Fitting a nanobody to chloroplast ribosomal protein L16

A surface that mixes aromatic rings and prolines with lysines and arginines poses a chemical problem: a binder must cover the nonpolar parts without stranding charged groups away from water. The target here, chloroplastic 50S ribosomal protein L16, presents such a surface to a nanobody. None of these binders has been made or assayed, so all structures and outcomes are computed.

Target sequence: MKGISYRGNHICFGRYALQALEPAWITSRQIEAGRRTMSRNVRRGGQIWVRIFPDKPITVKPTETRMGSGKGSPEYWVAVVKPGRILYEMGGVTENIARKAISIAASKMPIRTQFIISG

Starting nanobody: QVQLQESGGGLVQPGGSLRLSCAASGFTVRTAGLSWVRQAPGEGREWVSSIFGSDSYIWYADSVKGRFTIARDNVKNTLYLLMDSLKSDDTAVYYCAKQDLDSEFGRSTYWGQGTQVTVSS

Backbone model:
Amino acid sequence: MKGISYRGNHICFGRYALQALEPAWITSRQIEAGRRTMSRNVRRGGQIWVRIFPDKPITVKPTETRMGSGKGSPEYWVAVVKPGRILYEMGGVTENIARKAISIAASKMPIRTQFIISG
Amino acid sequence: QVQLQESGGGLVQPGGSLRLSCAASGFTVRTAGLSWVRQAPGEGREWVSSIFGSDSYIWYADSVKGRFTIARDNVKNTLYLLMDSLKSDDTAVYYCAKQDLDSEFGRSTYWGQGTQVTVSS
């Protein structure tokens, strides 16, 4: 059995992270919005790691269009996020820069999150 | 338009039970990401439980695990929270919430108006 270090709830790469406090489906669009916001605020020398991948297809059909057997095409791709999951990591920047960048990325998430520091 | 209406709150003694309902319109509960969140007086909002999608991925906060059960009725398009073994710490306004998968900006959650649960101490 693999140890706790392979769970998505621990910082693995950077010094700072954004951690989910609630479960969510986080869409590929939301993941990219968060990444772009962090990238704009990290300046030269910073690194960003995206710790979630939108691997689950979601098909949502209106009631009046669901007629007979078969699946429609996915309307969304989402990452299934458990409470405690690390969403993003950041390194190579000061704490002040990381807090600002991660705070803005947090505003793009559909759920409550928290800023955490490695160590 | 997405609408959520909570009901079923009330006054109950410690150790008692209560069932909250959240009637939904403008979307199908079967395929949605849905949550119960509560807010005690003077406190921030606290996530309680969630049920996501037709596969029924279910989560509970540690503070309610084993006492509360989330469920839904896809025919009535209604979300439920079955609360057993209630404690004074469970006193709060309870909200149901739905994720908005279409939003790219800001927090993407629809909220109901809430229902008060009071557990006498």

Numbering is sequential along each chain, with no antibody scheme applied. Each round tests replacements in the current lead, initially the starting nanobody.

Round 1 makes F52W and Y57Q in CDR2. Phe52 rests against the target's Ala24 and Trp25, while Tyr57 grazes its Lys56. For this binder, the pair is predicted to hinder binding severely. No reliable pose emerges, so contacts cannot show which replacement is responsible.

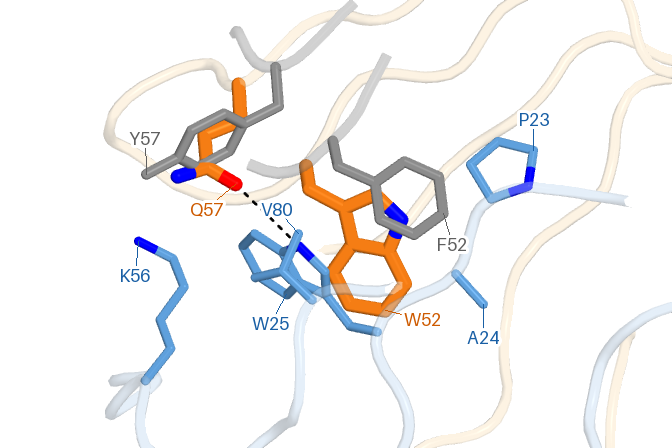
F52W and Y57Q, with old side chains gray, new ones orange, and target Pro23, Ala24, Trp25, Lys56 and Val80 blue. The close-ups each come from a single predicted structure, whose polar contacts are dashed; the discussion ignores those that don't recur across predictions.

Round 2 tries Y57Q alone, removing the ring beside target Lys56. The computed binding call is a gain, and this becomes the current lead. Gln57 makes no lasting contact, leaving the benefit unexplained. The result does implicate F52W in the previous loss, perhaps because an indole is too bulky there.

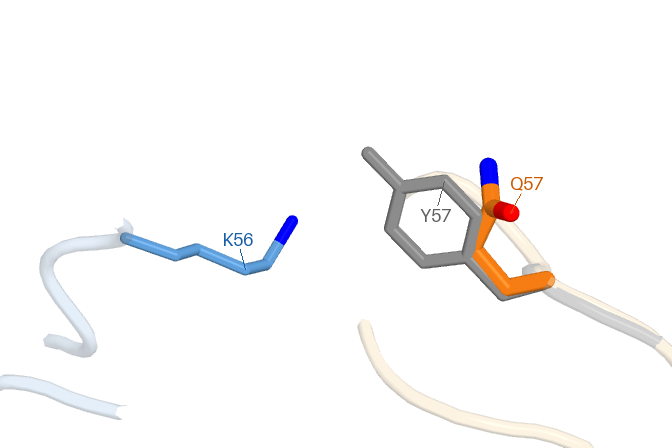
Y57Q beside target Lys56.

Round 3 combines G33A in CDR1 with F105W in CDR3. Gly33 skims target Trp25, and Phe105 lies against target Ala33 and Lys108. The prediction flags a possible affinity gain, and both are carried forward. The binder's new Ala33 packs against Trp25, while Trp105 retains only Lys108. The added methyl may fill a gap, though either replacement could be responsible.

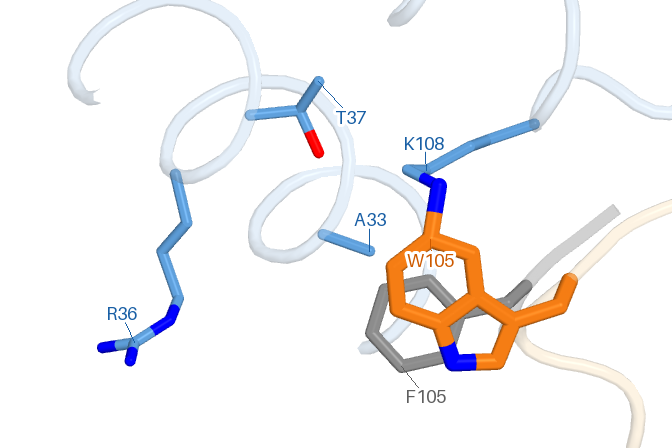
F105W with target Ala33, Arg36, Thr37 and Lys108.

Round 4 makes L101Y and D102E in CDR3. Leu101 touches the target's Trp25, Thr27 and Tyr76, and Asp102 hydrogen-bonds to that tyrosine. For this binder, the pair is expected to hinder binding. Tyr101 loses Thr27, and Glu102 touches Tyr76 without the hydrogen bond, suggesting that the longer side chains fit less well.

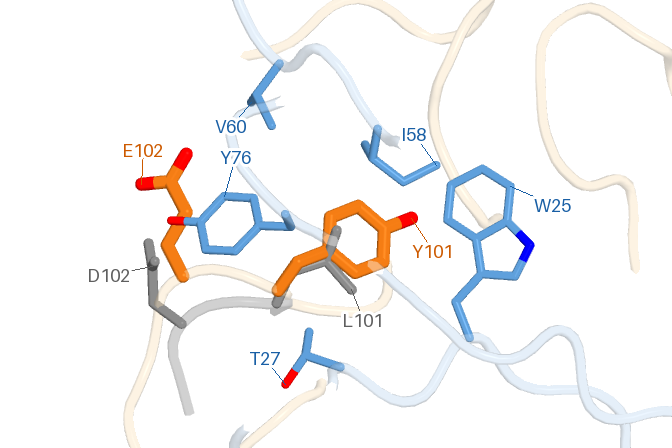
L101Y and D102E with target Trp25, Thr27 and Tyr76.

Round 5 tests T109S in CDR3, where Thr109 brushes target Pro110. The modelled binding call is a large loss. Ser109 hydrogen-bonds to target Trp77, and framework Trp47 leaves target Pro83. Threonine's branched side chain may help shape the loop, but the contacts hardly explain so large an effect.

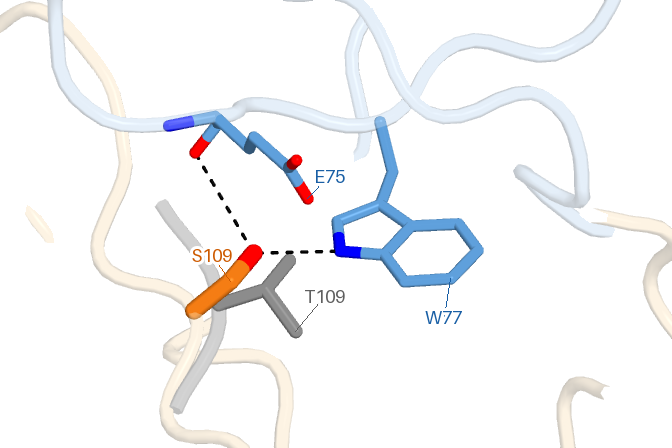
T109S near target Glu75 and Trp77, with the old binder laid onto the new pose.

Round 6 makes F52T, replacing a ring that now spans target Pro23, Ala24 and Trp25. The prediction flags a possible large affinity loss. Thr52 reaches only Trp25, so it is probably too small to cover this nonpolar patch.

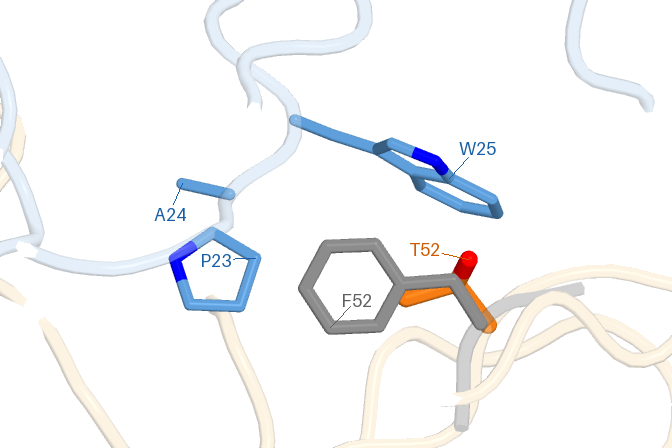
F52T with target Pro23, Ala24 and Trp25.

Round 7 pairs F52M, on that same patch, with G53I, where Gly53 lightly touches target Trp25. For this binder, the pair is predicted to hinder binding greatly. Met52 keeps the ring's partners and Ile53 meets target Trp25 and Ile58, but binder Asp55 loses its salt bridge to target Lys56. Bulk in place of glycine may distort CDR2.

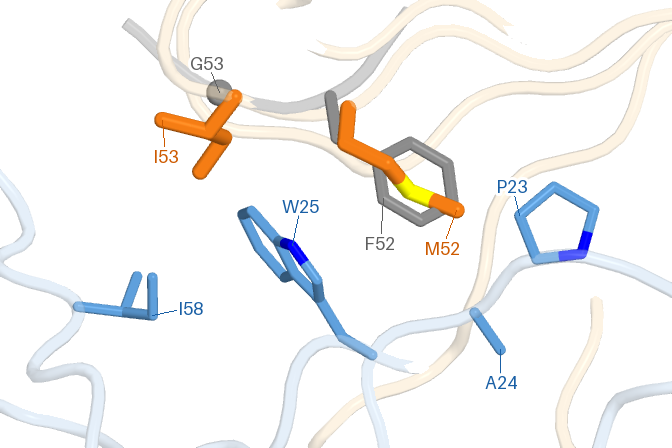
F52M and G53I with target Pro23, Ala24, Trp25 and Ile58.

Round 8 makes S50A in CDR2 and D100G in CDR3, where the old residues graze target Pro23 and Gln30, respectively. The computed binding call is essentially no change, and the current lead stays. Ala50 settles against Pro23 and the pose shifts. Binder Phe52 and Gln57 gain target Val80 while Trp59 loses it, among trades that may cancel.

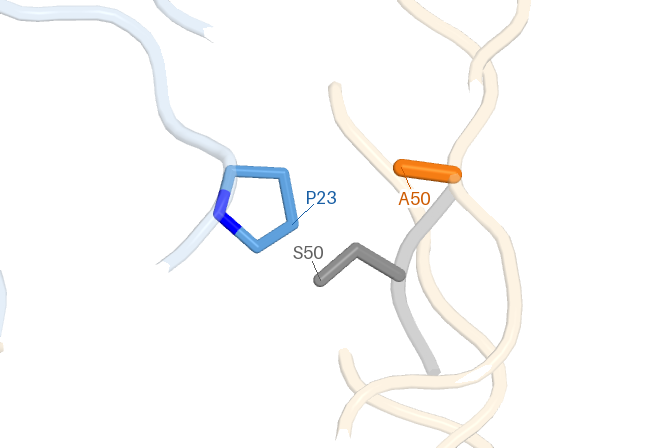
S50A beside target Pro23.

Round 9 tests W105D and S108Y in CDR3. Trp105 leans on target Lys108, and Ser108 has no stable partner. The prediction flags a possible affinity gain, and both join the current lead. Asp105 still lies against the lysine, while Tyr108 makes no persistent contact. Nearby, binder Gln99 gains target Pro110, Glu104 gains target Ala33, and the Asp102 backbone hydrogen-bonds to target Arg29. Negative charge may suit this basic neighborhood, but neither replacement is tested alone.

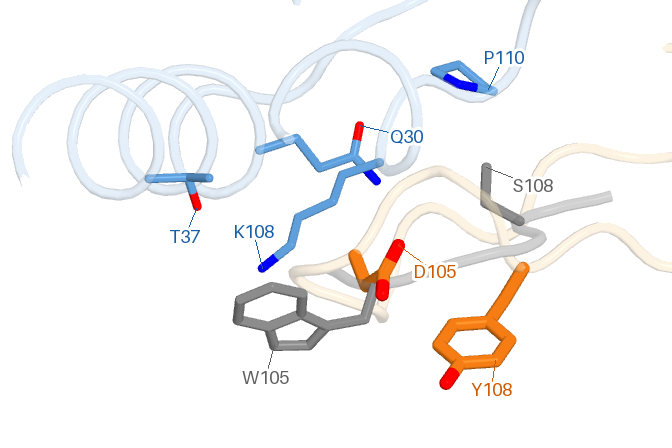
W105D and S108Y with target Gln30, Thr37, Lys108 and Pro110.

Round 10 combines A33F with E104N in CDR3. Binder Ala33 touches target Trp25, while Glu104 contacts the target's Arg29 and Ala33 and forms a salt bridge with its Arg36. The modelled binding call is a large loss. Asn104 only brushes Arg29. In a shifted pose, Phe33 takes over target Pro23 and Ala24 from Phe52, suggesting that the rings compete for space.

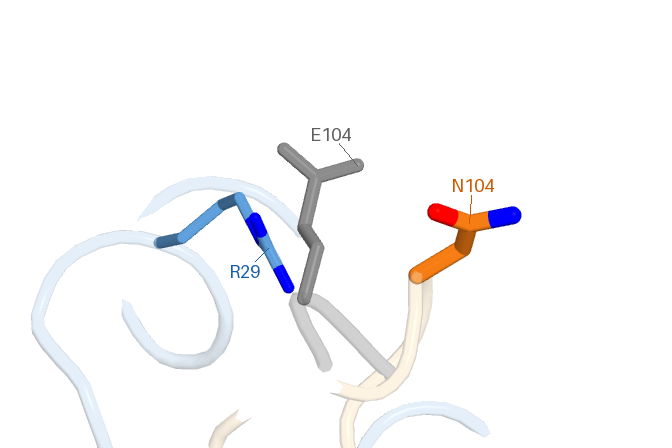
E104N beside target Arg29, with the old binder laid onto the new pose.

Round 11 makes R30L in CDR1 and Q99L in CDR3. Arg30 skims target Pro62; Gln99 touches target Ala24, Trp25 and Pro110 and hydrogen-bonds to the Trp25 backbone. The prediction flags a possible affinity loss. Leu30 has no stable partner. Leu99 keeps the packing, but its side chain cannot hydrogen-bond, a plausible source of the cost.

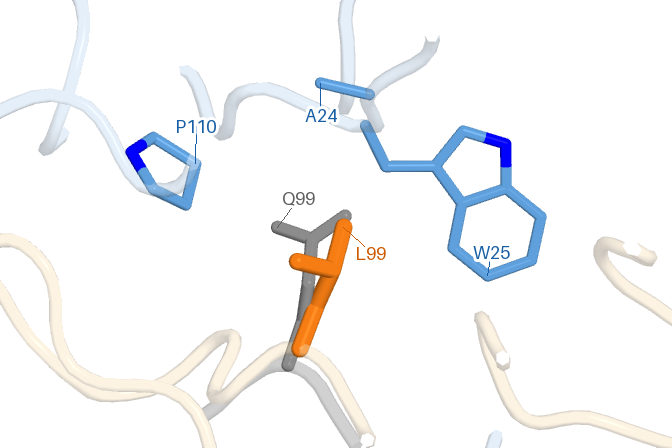
Q99L with target Ala24, Trp25 and Pro110.

Round 12 tries D55S and L101F. Asp55 pairs with target Lys56, and Leu101 sits among target Trp25, Thr27 and Tyr76. For this binder, the combination is expected to hinder binding sharply. Phe101 keeps the leucine's partners while Ser55 loses contact, making the missing salt bridge the likelier cause.

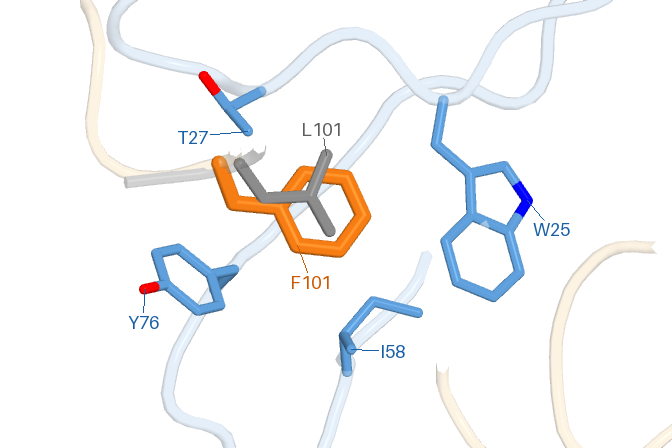
L101F with target Trp25, Thr27, Ile58 and Tyr76.

Round 13 makes T31L in CDR1 and G106R in CDR3. Thr31 grazes target Trp25 and Ile58 through Val60, while Gly106 shares a backbone hydrogen bond with target Lys108. The computed binding call is a loss. Leu31 meets target Val60 and Lys61, but Arg106 loses the backbone bond, which may need glycine's flexibility.

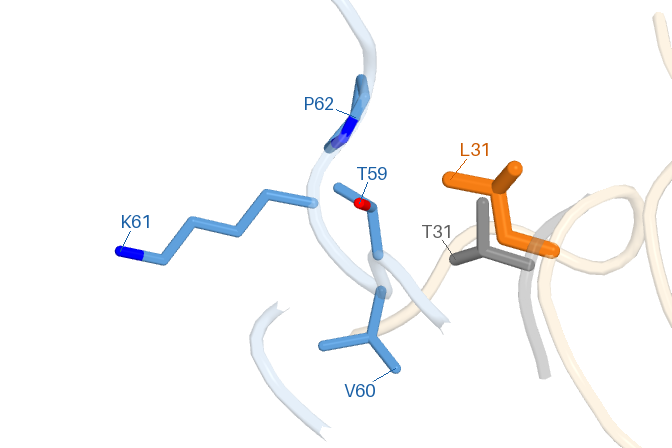
T31L with target Thr59, Val60, Lys61 and Pro62.

Round 14 tests S103Y and E104S in CDR3. The Ser103 backbone hydrogen-bonds to target Gln30, and Glu104 bridges to target Arg36. The prediction flags a possible no-op for affinity, and neither is kept. Ser104 loses contact, while Tyr103 both touches and hydrogen-bonds to Gln30. Either the effects offset each other or both are small.

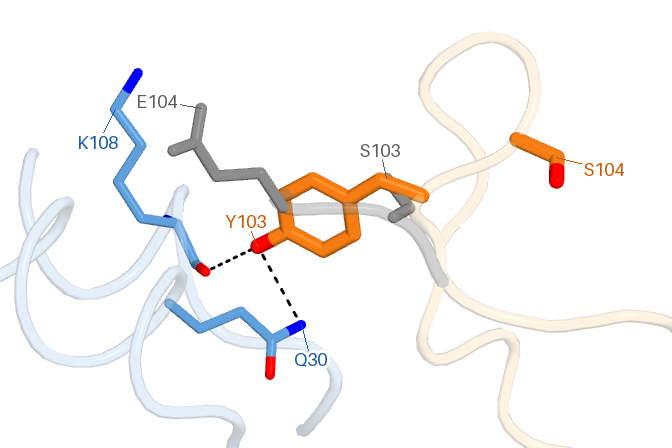
S103Y and E104S near target Gln30 and Lys108, with the old binder laid onto the new pose.

Round 15 combines D55Y and G106Q, at the salt bridge to target Lys56 and the backbone bond to target Lys108. For this binder, the pair is predicted to hinder binding severely. The variant cannot be placed with confidence, so disruption of those polar links is only an inference.

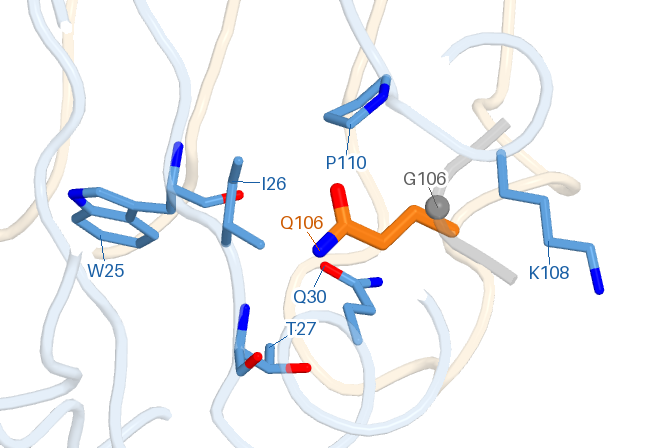
G106Q near target Gln30, Lys108 and Pro110, with the variant laid onto the earlier design's pose.

Round 16 makes A33F and D102M. Binder Ala33 rests on target Trp25, and Asp102 hydrogen-bonds to target Tyr76 and Arg29. The modelled binding call is a large loss. There is no trustworthy pose to inspect, though crowding by Phe33 would fit both this result and round 10.

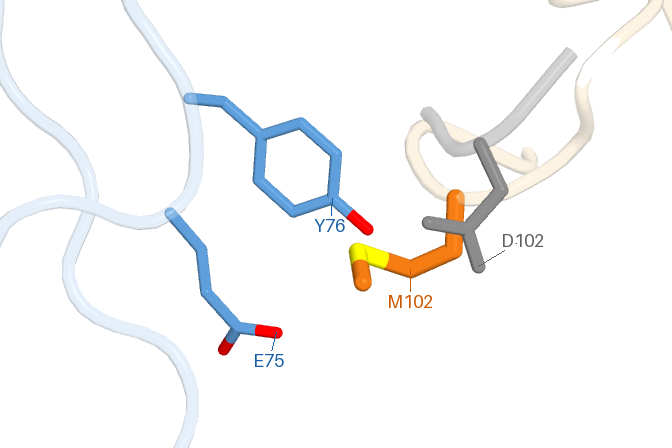
D102M near target Glu75 and Tyr76, with the variant laid onto the earlier design's pose.

Round 17 isolates E104S, replacing the glutamate that contacts target Arg29, Ala33 and Arg36. The prediction flags affinity as possibly unchanged, and the current lead stays. Ser104 lies against Arg29 and the Arg36 salt bridge is gone. That bridge seems to add little, perhaps because water solvates the charges about as well.

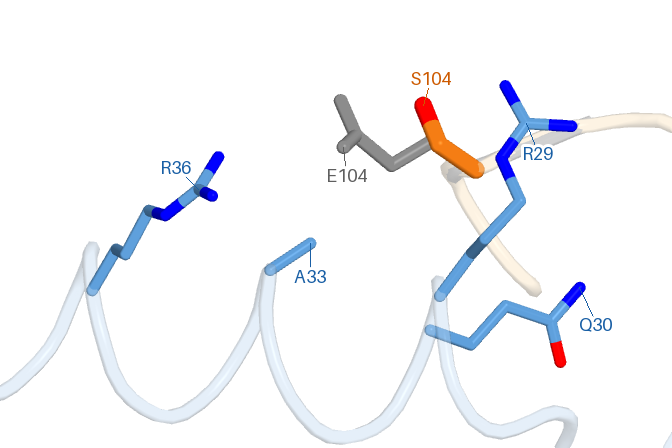
E104S with target Arg29, Gln30, Ala33 and Arg36.

Round 18 tries F52I and D105F. Phe52 covers target Pro23, Ala24 and Trp25, and Asp105 touches target Lys108. For this binder, the pair is expected to hinder binding. Both new residues keep those partners, so the cost may lie in losing the flat ring at 52, the charge at 105, or both.

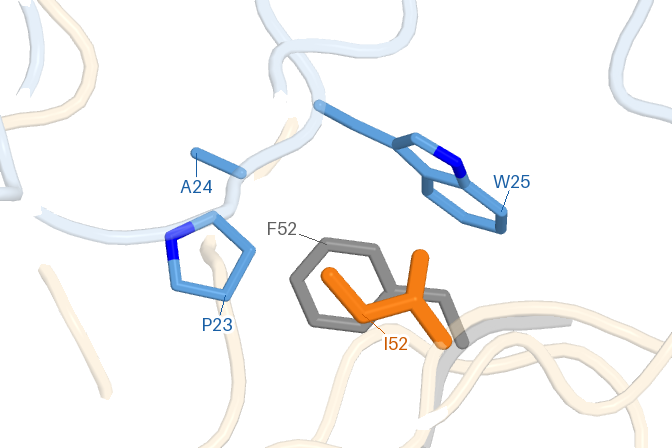
F52I with target Pro23, Ala24 and Trp25.

The best design overall comes from round 9 and carries G33A, Y57Q, F105D and S108Y relative to the start. It is predicted to bind far better than the starting nanobody, with a confidently modelled interface.

Final sequence: QVQLQESGGGLVQPGGSLRLSCAASGFTVRTAALSWVRQAPGEGREWVSSIFGSDSQIWYADSVKGRFTIARDNVKNTLYLLMDSLKSDDTAVYYCAKQDLDSEDGRYTYWGQGTQVTVSS

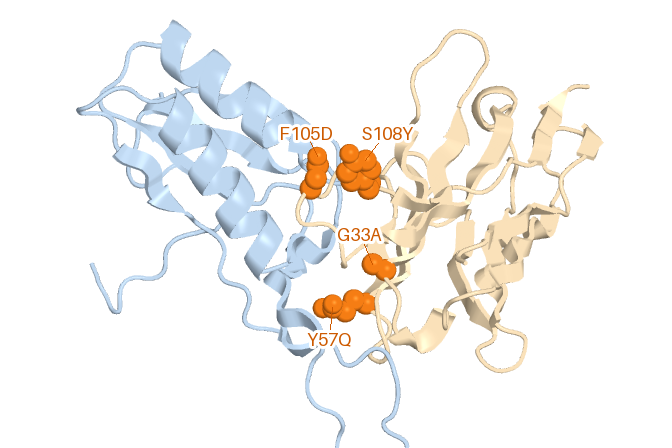
The whole final complex, with the target pale blue, the binder pale orange and side chains that differ from the start as orange spheres.

The predictions favor a close fit around the target's Pro23, Ala24 and Trp25: phenylalanine at binder position 52, a small alanine at 33 and leucine at 101, with Trp47 and Trp59 alongside. They also favor keeping the surrounding polar links, from binder Asp55 to target Lys56, Gln99 to the Trp25 backbone, Asp102 to Tyr76, and the Gly106 and Arg107 backbones to Lys108. Much of this evidence comes from paired replacements, as does the preference for Asp105 with Tyr108.

Single replacements favor glutamine over tyrosine at binder position 57 and threonine over serine at 109, while 104 accepts glutamate or serine. The predictions argue against replacing Phe52, adding bulk at 33, 53 or 106, and trading the polar groups at 55, 99 or 102 for packing alone.